The target is an HPr family phosphocarrier protein from Eubacteriales.

Target sequence: MTKVRISFWDMDSIIKFMEITGTYSYNMELSCGNYVVDAKSVLAVFAMRTARNLELRIHSSECDDLLRDLEVYRDQWKLEHETMAIC

Starting nanobody (VHH), numbered sequentially along the chain: QVQLVESGGGLVQPGGSLRLSCAASGITFDYYIMGWYRQAPGKQRELVARSLSRGTTTYADSVKGRFTISRDNDKSTVYLQMNSLKPEDTAVYYCNIIELSEDSPDAYESWGQGTQVTVSS

Co-folded model of the target and the binder:
Amino acid sequence: MTKVRISFWDMDSIIKFMEITGTYSYNMELSCGNYVVDAKSVLAVFAMRTARNLELRIHSSECDDLLRDLEVYRDQWKLEHETMAIC
Amino acid sequence: QVQLVESGGGLVQPGGSLRLSCAASGITFDYYIMGWYRQAPGKQRELVARSLSRGTTTYADSVKGRFTISRDNDKSTVYLQMNSLKPEDTAVYYCNIIELSEDSPDAYESWGQGTQVTVSS
């Protein structure tokens, strides 16, 4: 299982994320704290879009194709946590 | 509230084709996702195909290569072209829309009444 931190920043980023998760056959879950949802569920992902410290759980150890598509979401998470640390 | 009107269902022989249409009215948000679900007798409702607002499509494995979803955003209409139909495709087919609010956490889901598709020899 591969775990990555991600962030969203606008409506288009959320829609593109759901396109990405819908493209791949991996089982994927999106989590925040104790809440865990199917990362392919439109309603569930949309409901969690404002949660902080989102984690995507990918039930595969080899998912480099998916990780390349998610690079911008991972970069956004890193940016937000650097900004929060400065504040 | 969004209203959905499905059409195009019917009785067809195995190997036949049908085209379903679903017209939405009353959409108030710029972002929405439309799709088709089906429910066979004694089974749970399952996703068949989904079209996201920017044209990406998702299919159930059982229909890939046989079914095609398409979308006319100008008419707020989604279509399902069903080719090479099999008896296991027999079900009530439901249109679904999910509206996504930019300014709130709310999403609004609506369902059509369903259209019967029967594939019988």
């Amino acid at each position: 299982m591969t775990k990555v931190r991600i962030s969203f920043w606008d409506m288009d980023s959320i829609i593109k994320f759901m396109e990405i998760t819908g493209t791949y056959s991996y089982n994927m879950e999106l989590s925040c704290g104790n809440y865990v949802v199917d990362a392919k569920s439109v309603l569930a992902v949309f409901a969690m879009r404002t949660a902080r410290n989102l984690e995507l759980r990918i039930h595969s150890s080899e998912c480099d194709d998916l990780l390349r598509d998610l690079e911008v979401y991972r970069d956004q998470w890193k940016l937000e946590h650097e900004t929060m640390a400065i504040c | 509230q969004v209203q959905l009107v499905e059409s195009g269902g019917g009785l067809v022989q195995p190997g036949g084709s049908l085209r379903l249409s679903c017209a939405a009215s009353g959409i108030t948000f710029d972002y929405y996702i439309m799709g088709w679900y089906r429910q066979a007798p004694g089974k749970q409702r399952e996703l068949v195909a989904r079209s996201l607002s920017r044209g990406t499509t998702t299919y159930a494995d059982s229909v890939k290569g046989r079914f095609t979803i398409s979308r006319d955003n100008d008419k707020s209409t989604v279509y399902l072209q069903m080719n090479s139909l099999k008896p296991e495709d027999t079900a009530v087919y439901y249109c679904n829309i999910i509206e996504l609010s930019e300014d709130s956490p709310d999403a609004y889901e609506s369902w059509g009444q369903g259209t019967q598709v029967t594939v019988s020899s």

All structures and effects on binding described here are computed predictions, and none has been measured in an experiment.

The first variant combines S101→D and P105→Y in the binder's CDR3, and it scores below the starting design, which remains the incumbent. Both original residues lie at the fringe of the interface, grazing target F46 and R49, with S101 also close to target M11. The variant cannot be placed reliably on the target. Losing the proline or adding a charge may disturb the loop, but the two effects cannot be separated.

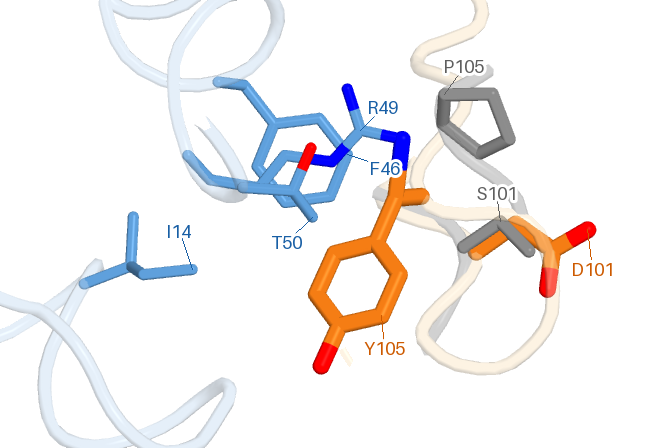
S101→D and P105→Y, with old side chains in gray, new ones in orange, and target I14, F46, R49 and T50 in blue. In every panel, a dashed line is a polar contact in that particular model; the text goes by what most predictions agree on, which may be fewer bonds.

T56→A, in CDR2, scores above the starting design and becomes the incumbent. The threonine both hydrogen-bonds to target E19 and rests against it, whereas alanine keeps only the packing. The hydrogen bond therefore seems dispensable, perhaps because it does little to repay the cost of removing water from a hydroxyl and a carboxylate.

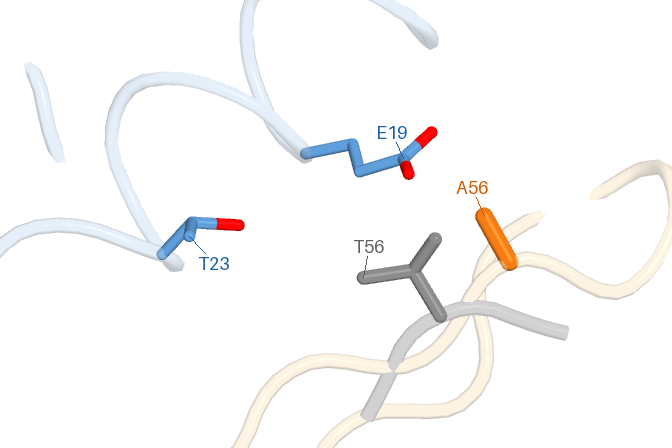
T56→A beside target E19 and T23.

Adding Y31→I in CDR1 and T58→N in CDR2 gives a variant that scores above the incumbent, and both substitutions are carried forward. Isoleucine preserves the tyrosine's contact with target M11 but gives up its hydrogen bond to target D12. Asparagine stays against target G22 and replaces the threonine's packing on target E19 with a hydrogen bond to that residue's backbone. Nearby, binder R50 loses contact with target V42 and gains a hydrogen bond to the backbone of target M18. These new bonds to the helix backbone may explain the gain, although neither substitution can be credited alone.

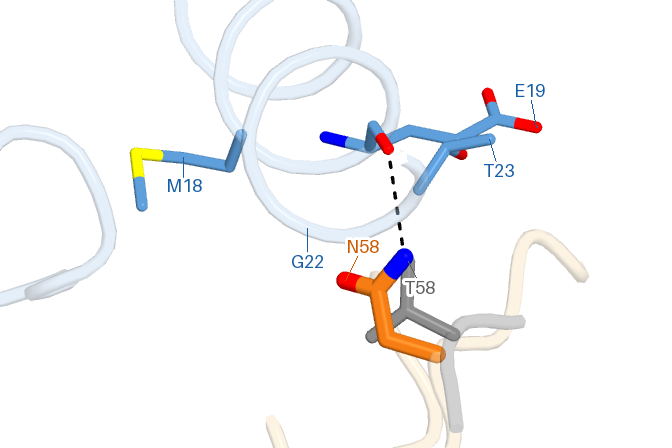
T58→N with target M18, E19, G22 and T23.

The pairing of L52→M in CDR2 with E109→V in CDR3 scores below the incumbent and is dropped. Methionine keeps the leucine's contact with target E19 and also reaches target M18, while valine meets target L43 as the glutamate does. Binder framework residue D61 gains a hydrogen bond to target S25. Since contacts are kept or added, they do not explain the decline.

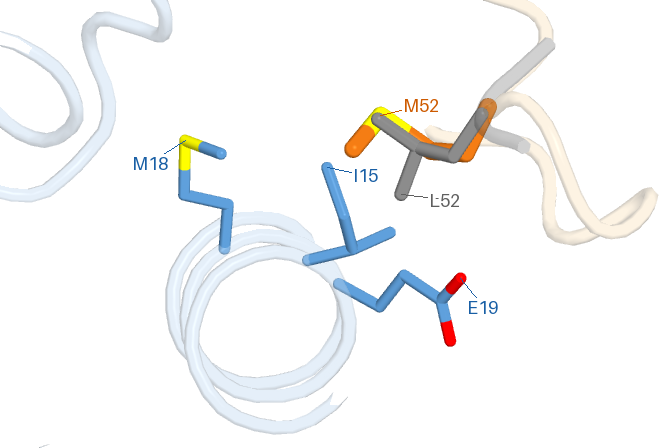
L52→M with target I15, M18 and E19.

T57→I scores about level with the incumbent and is not retained. Although this CDR2 position lies between two interface residues, neither threonine nor isoleucine makes lasting contact with the target, which is consistent with the neutral result.

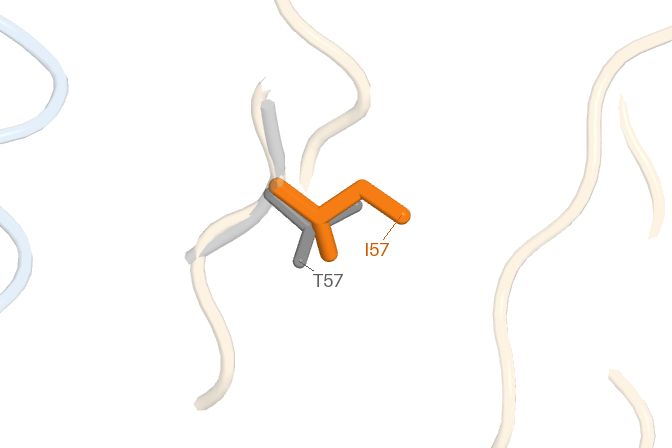
T57→I, with no target residue near enough to be shown.

With I33→S in CDR1, the design scores far below the incumbent. The isoleucine makes a nonpolar contact with V42 on a target helix, and the serine variant has no dependable binding arrangement. A small polar side chain probably leaves the valine poorly covered.

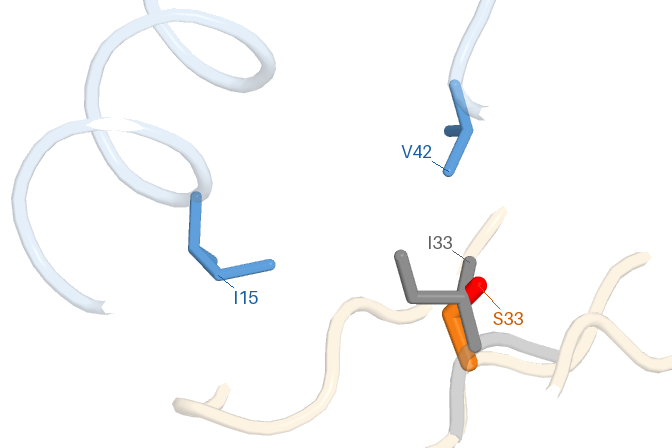
I33→S laid onto the earlier design's pose, near target I15 and V42.

A variant carrying N58→Q in CDR2 and L100→V in CDR3 also scores far below the incumbent. In the incumbent, N58 bonds to the backbone of target E19 and touches target G22, while L100 lies against target V42 and F46. With both replaced, no convincing complex is predicted. Glutamine may be too long for the backbone bond, and the shorter, β-branched valine may fall short of the hydrophobic patch. Either or both could be responsible.

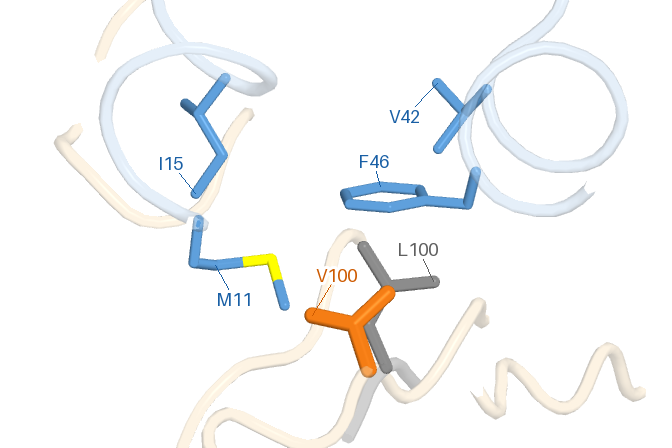
L100→V among target M11, I15, V42 and F46.

The CDR3 substitution S101→Y scores far below the incumbent. Tyrosine, like serine, only brushes target M11, F46 and R49, so the contacts do not account for so large a loss. One possibility is that the loop accommodates a bulky ring poorly next to binder L100.

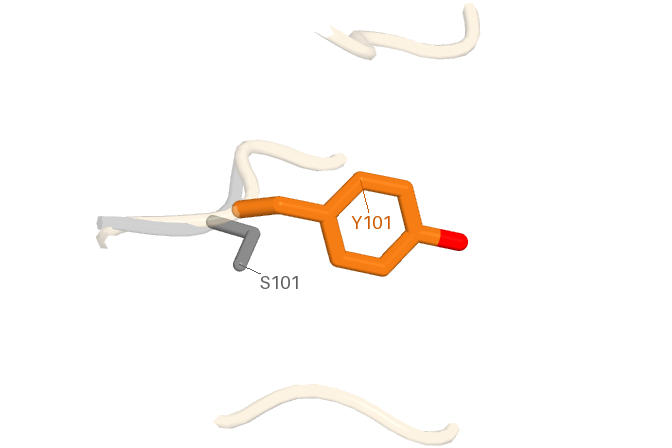
S101→Y, with no target residue within drawing distance.

Back in CDR1, I33→A scores far below the incumbent. It removes most of the side chain that meets target V42, and the binder's placement becomes uncertain. Because nonpolar alanine suffers a large loss just as serine does, polarity alone is an unlikely explanation. The position appears to need the bulk of isoleucine to reach the target.

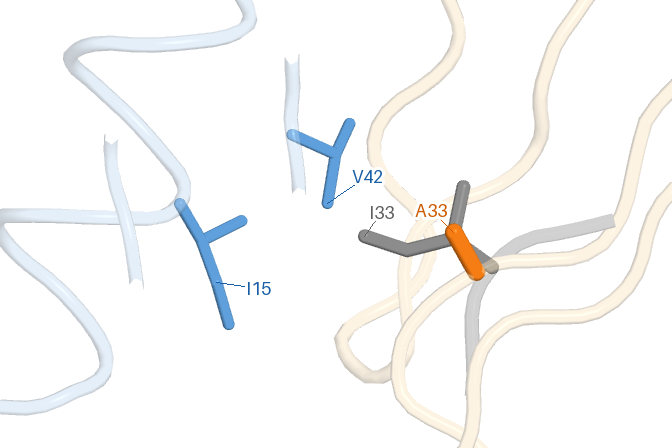
I33→A near target I15 and V42.

The variant with L100→W in CDR3 scores far below the incumbent. Leucine fits against target V42 and F46, whereas tryptophan yields no trustworthy model of the complex. Both are hydrophobic, which suggests that size and shape matter here and that the rigid indole does not fit the available space.

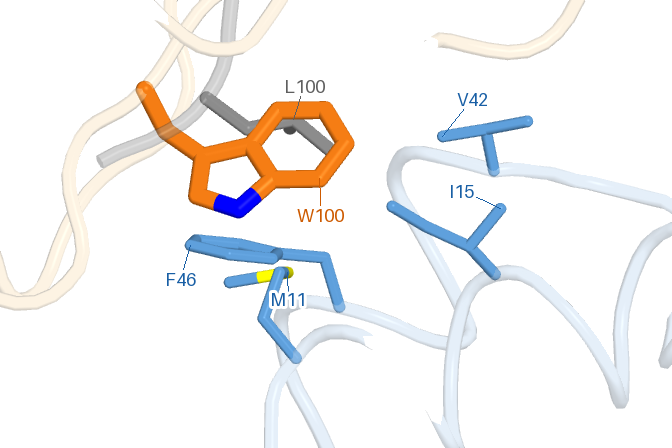
L100→W among target M11, I15, V42 and F46.

S53→Q, in CDR2, scores on a par with the incumbent, so serine stays. Either side chain makes only glancing contact with target I15. The longer amide seems to be tolerated at this edge without finding a useful partner.

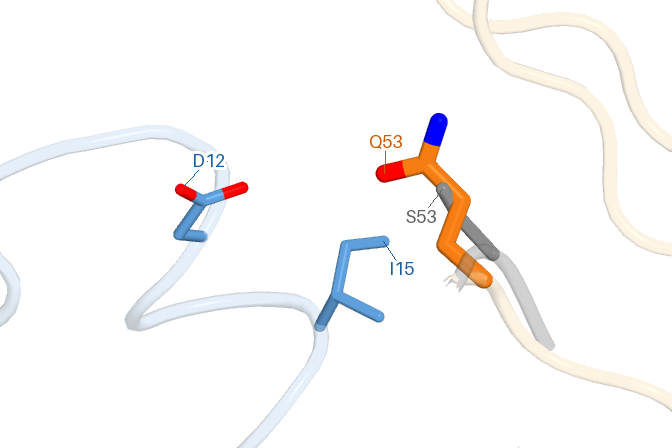
S53→Q near target D12 and I15.

Substituting D106→Y in CDR3 leaves the design scoring about the same, and the incumbent stands. The aspartate only skims target F46, as does the tyrosine. Aromatic rings can pack well together, but this position apparently does not bring them into a productive arrangement.

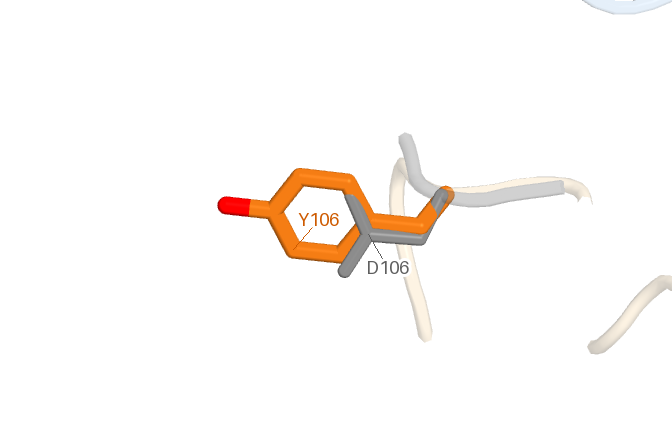
D106→Y, with no target residue close enough to appear.

Together, N58→H and L100→Y score far below the incumbent. They replace the binder's hydrogen-bonding partner for the target E19 backbone and the leucine that meets target V42 and F46, and the variant has no well-defined position on the target. The tryptophan result makes the aromatic ring at binder position 100 a plausible cause, but histidine may contribute as well.

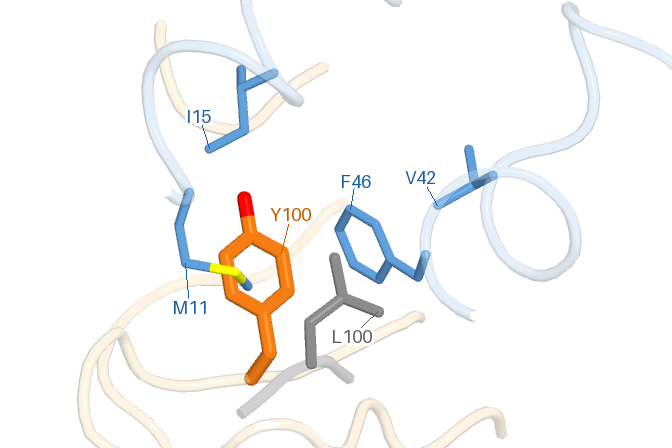
L100→Y among target M11, I15, V42 and F46.

A107→F, further along CDR3, scores below the incumbent. Alanine sits against target F46, whereas phenylalanine contacts target L43 instead, and binder L100 loses its contact with target V42. The larger side chain seems to rearrange the loop's packing, which suggests that a methyl group better suits the approach to target F46.

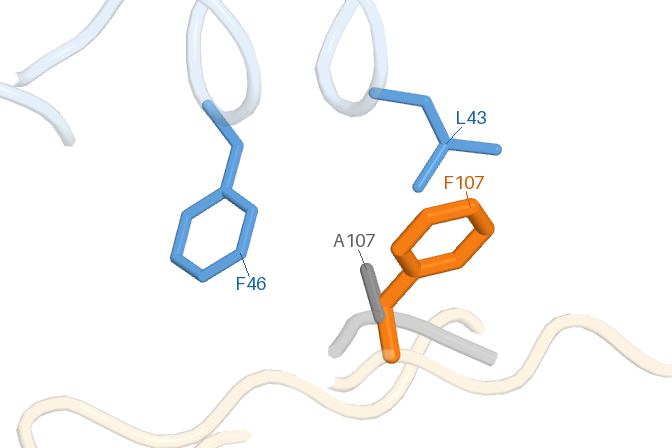
A107→F with target L43 and F46.

The CDR2 substitution R54→K scores roughly level with the incumbent and is not adopted. Arginine packs against target D12 and forms a salt bridge with it. Lysine keeps the salt bridge without the packing, so the two cations appear largely interchangeable here.

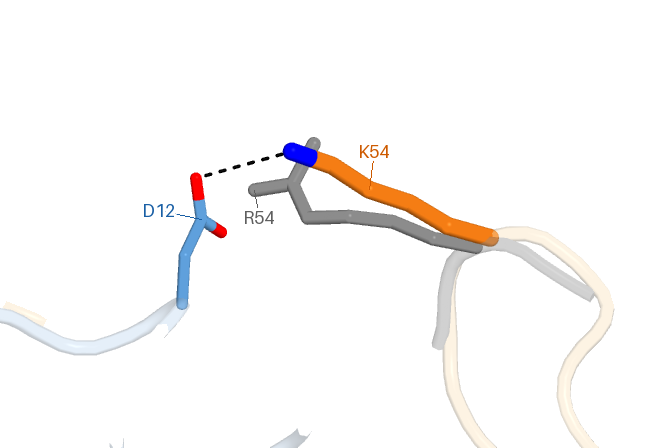
R54→K beside target D12.

At the same position, R54→D scores above the incumbent and takes its place. The salt bridge to target D12 disappears, and the aspartate lies against target I15, close to the like charge of target E19. Binder L100 also loses its contact with target V42. These changes do not readily explain a gain, since most look unfavorable. A short side chain may settle against the helix more easily than arginine or lysine, but the effects of length and charge are not separated.

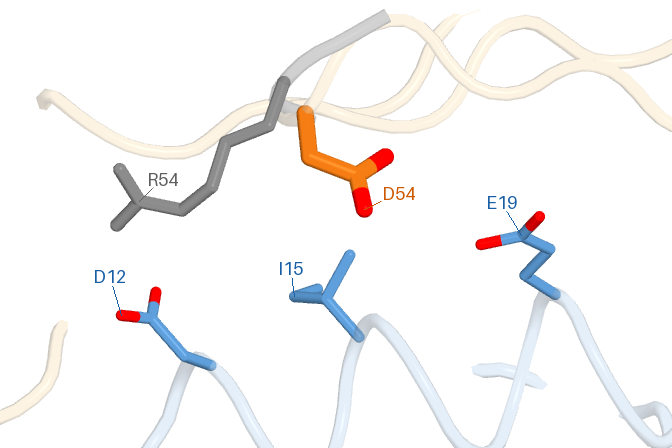
R54→D with target D12, I15 and E19.

S104→T, in CDR3, scores about even with this new incumbent and is not kept. Both residues make a backbone hydrogen bond to target R49, an interaction that should depend little on an added methyl group. Elsewhere, binder L100 regains contact with target V42 while binder I33 loses it.

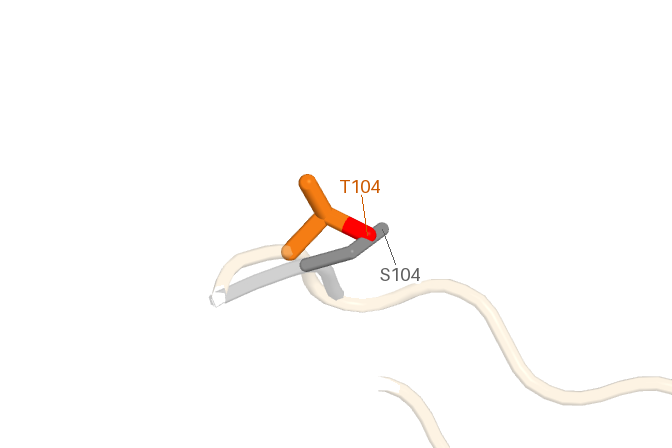
S104→T, with no target residue near enough to be drawn.

The best design overall therefore carries Y31→I, R54→D, T56→A and T58→N. It scores far above the starting nanobody, although its interface is predicted with only moderate confidence.

Final sequence: QVQLVESGGGLVQPGGSLRLSCAASGITFDIYIMGWYRQAPGKQRELVARSLSDGATNYADSVKGRFTISRDNDKSTVYLQMNSLKPEDTAVYYCNIIELSEDSPDAYESWGQGTQVTVSS

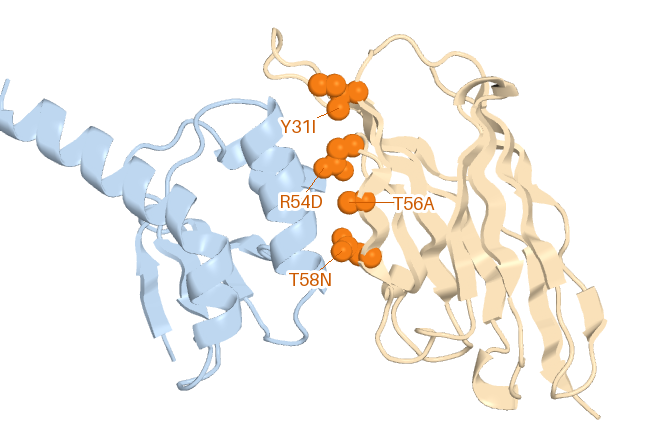
The whole final complex, with the target in pale blue, the binder in pale orange and side chains that differ from the start as orange spheres.

The predictions favor a binder that covers the target's nonpolar M11, V42, L43 and F46 with aliphatic side chains of well-matched size. In the final model, binder I33 meets target V42, binder I98 spans target V42 and L43, and binder L100 lies against target M11 and F46. Isoleucine at 33 and leucine at 100 have the clearest support, and alanine is preferred to phenylalanine at 107, beside target F46. Binder I31 and E102 add contacts with target M11, and binder E109 with target L43, while either serine or threonine at 104 supports the backbone bond to target R49.

Along the target helix from I15 to G22, the favored CDR2 combines compact side chains with hydrogen bonds to the target backbone. Binder D54 and A56 each improve the prediction on their own, even though one gives up a salt bridge and the other a hydrogen bond. Binder N58 bonds to the backbone of target E19, though its benefit is seen only together with Y31→I. In the same region, binder L52 covers target M18 and E19, binder R50 bonds to the backbones of target M18 and K40, and binder D61 bonds to target S25.

The predictions disfavor shrinking binder I33, replacing L100, or introducing aromatic bulk at 101 or 107, and they show no benefit from the larger side chains tried at the peripheral positions 53, 57 and 106. What they favor is keeping the central hydrophobic fit intact while refining the residues around it, chiefly in CDR2.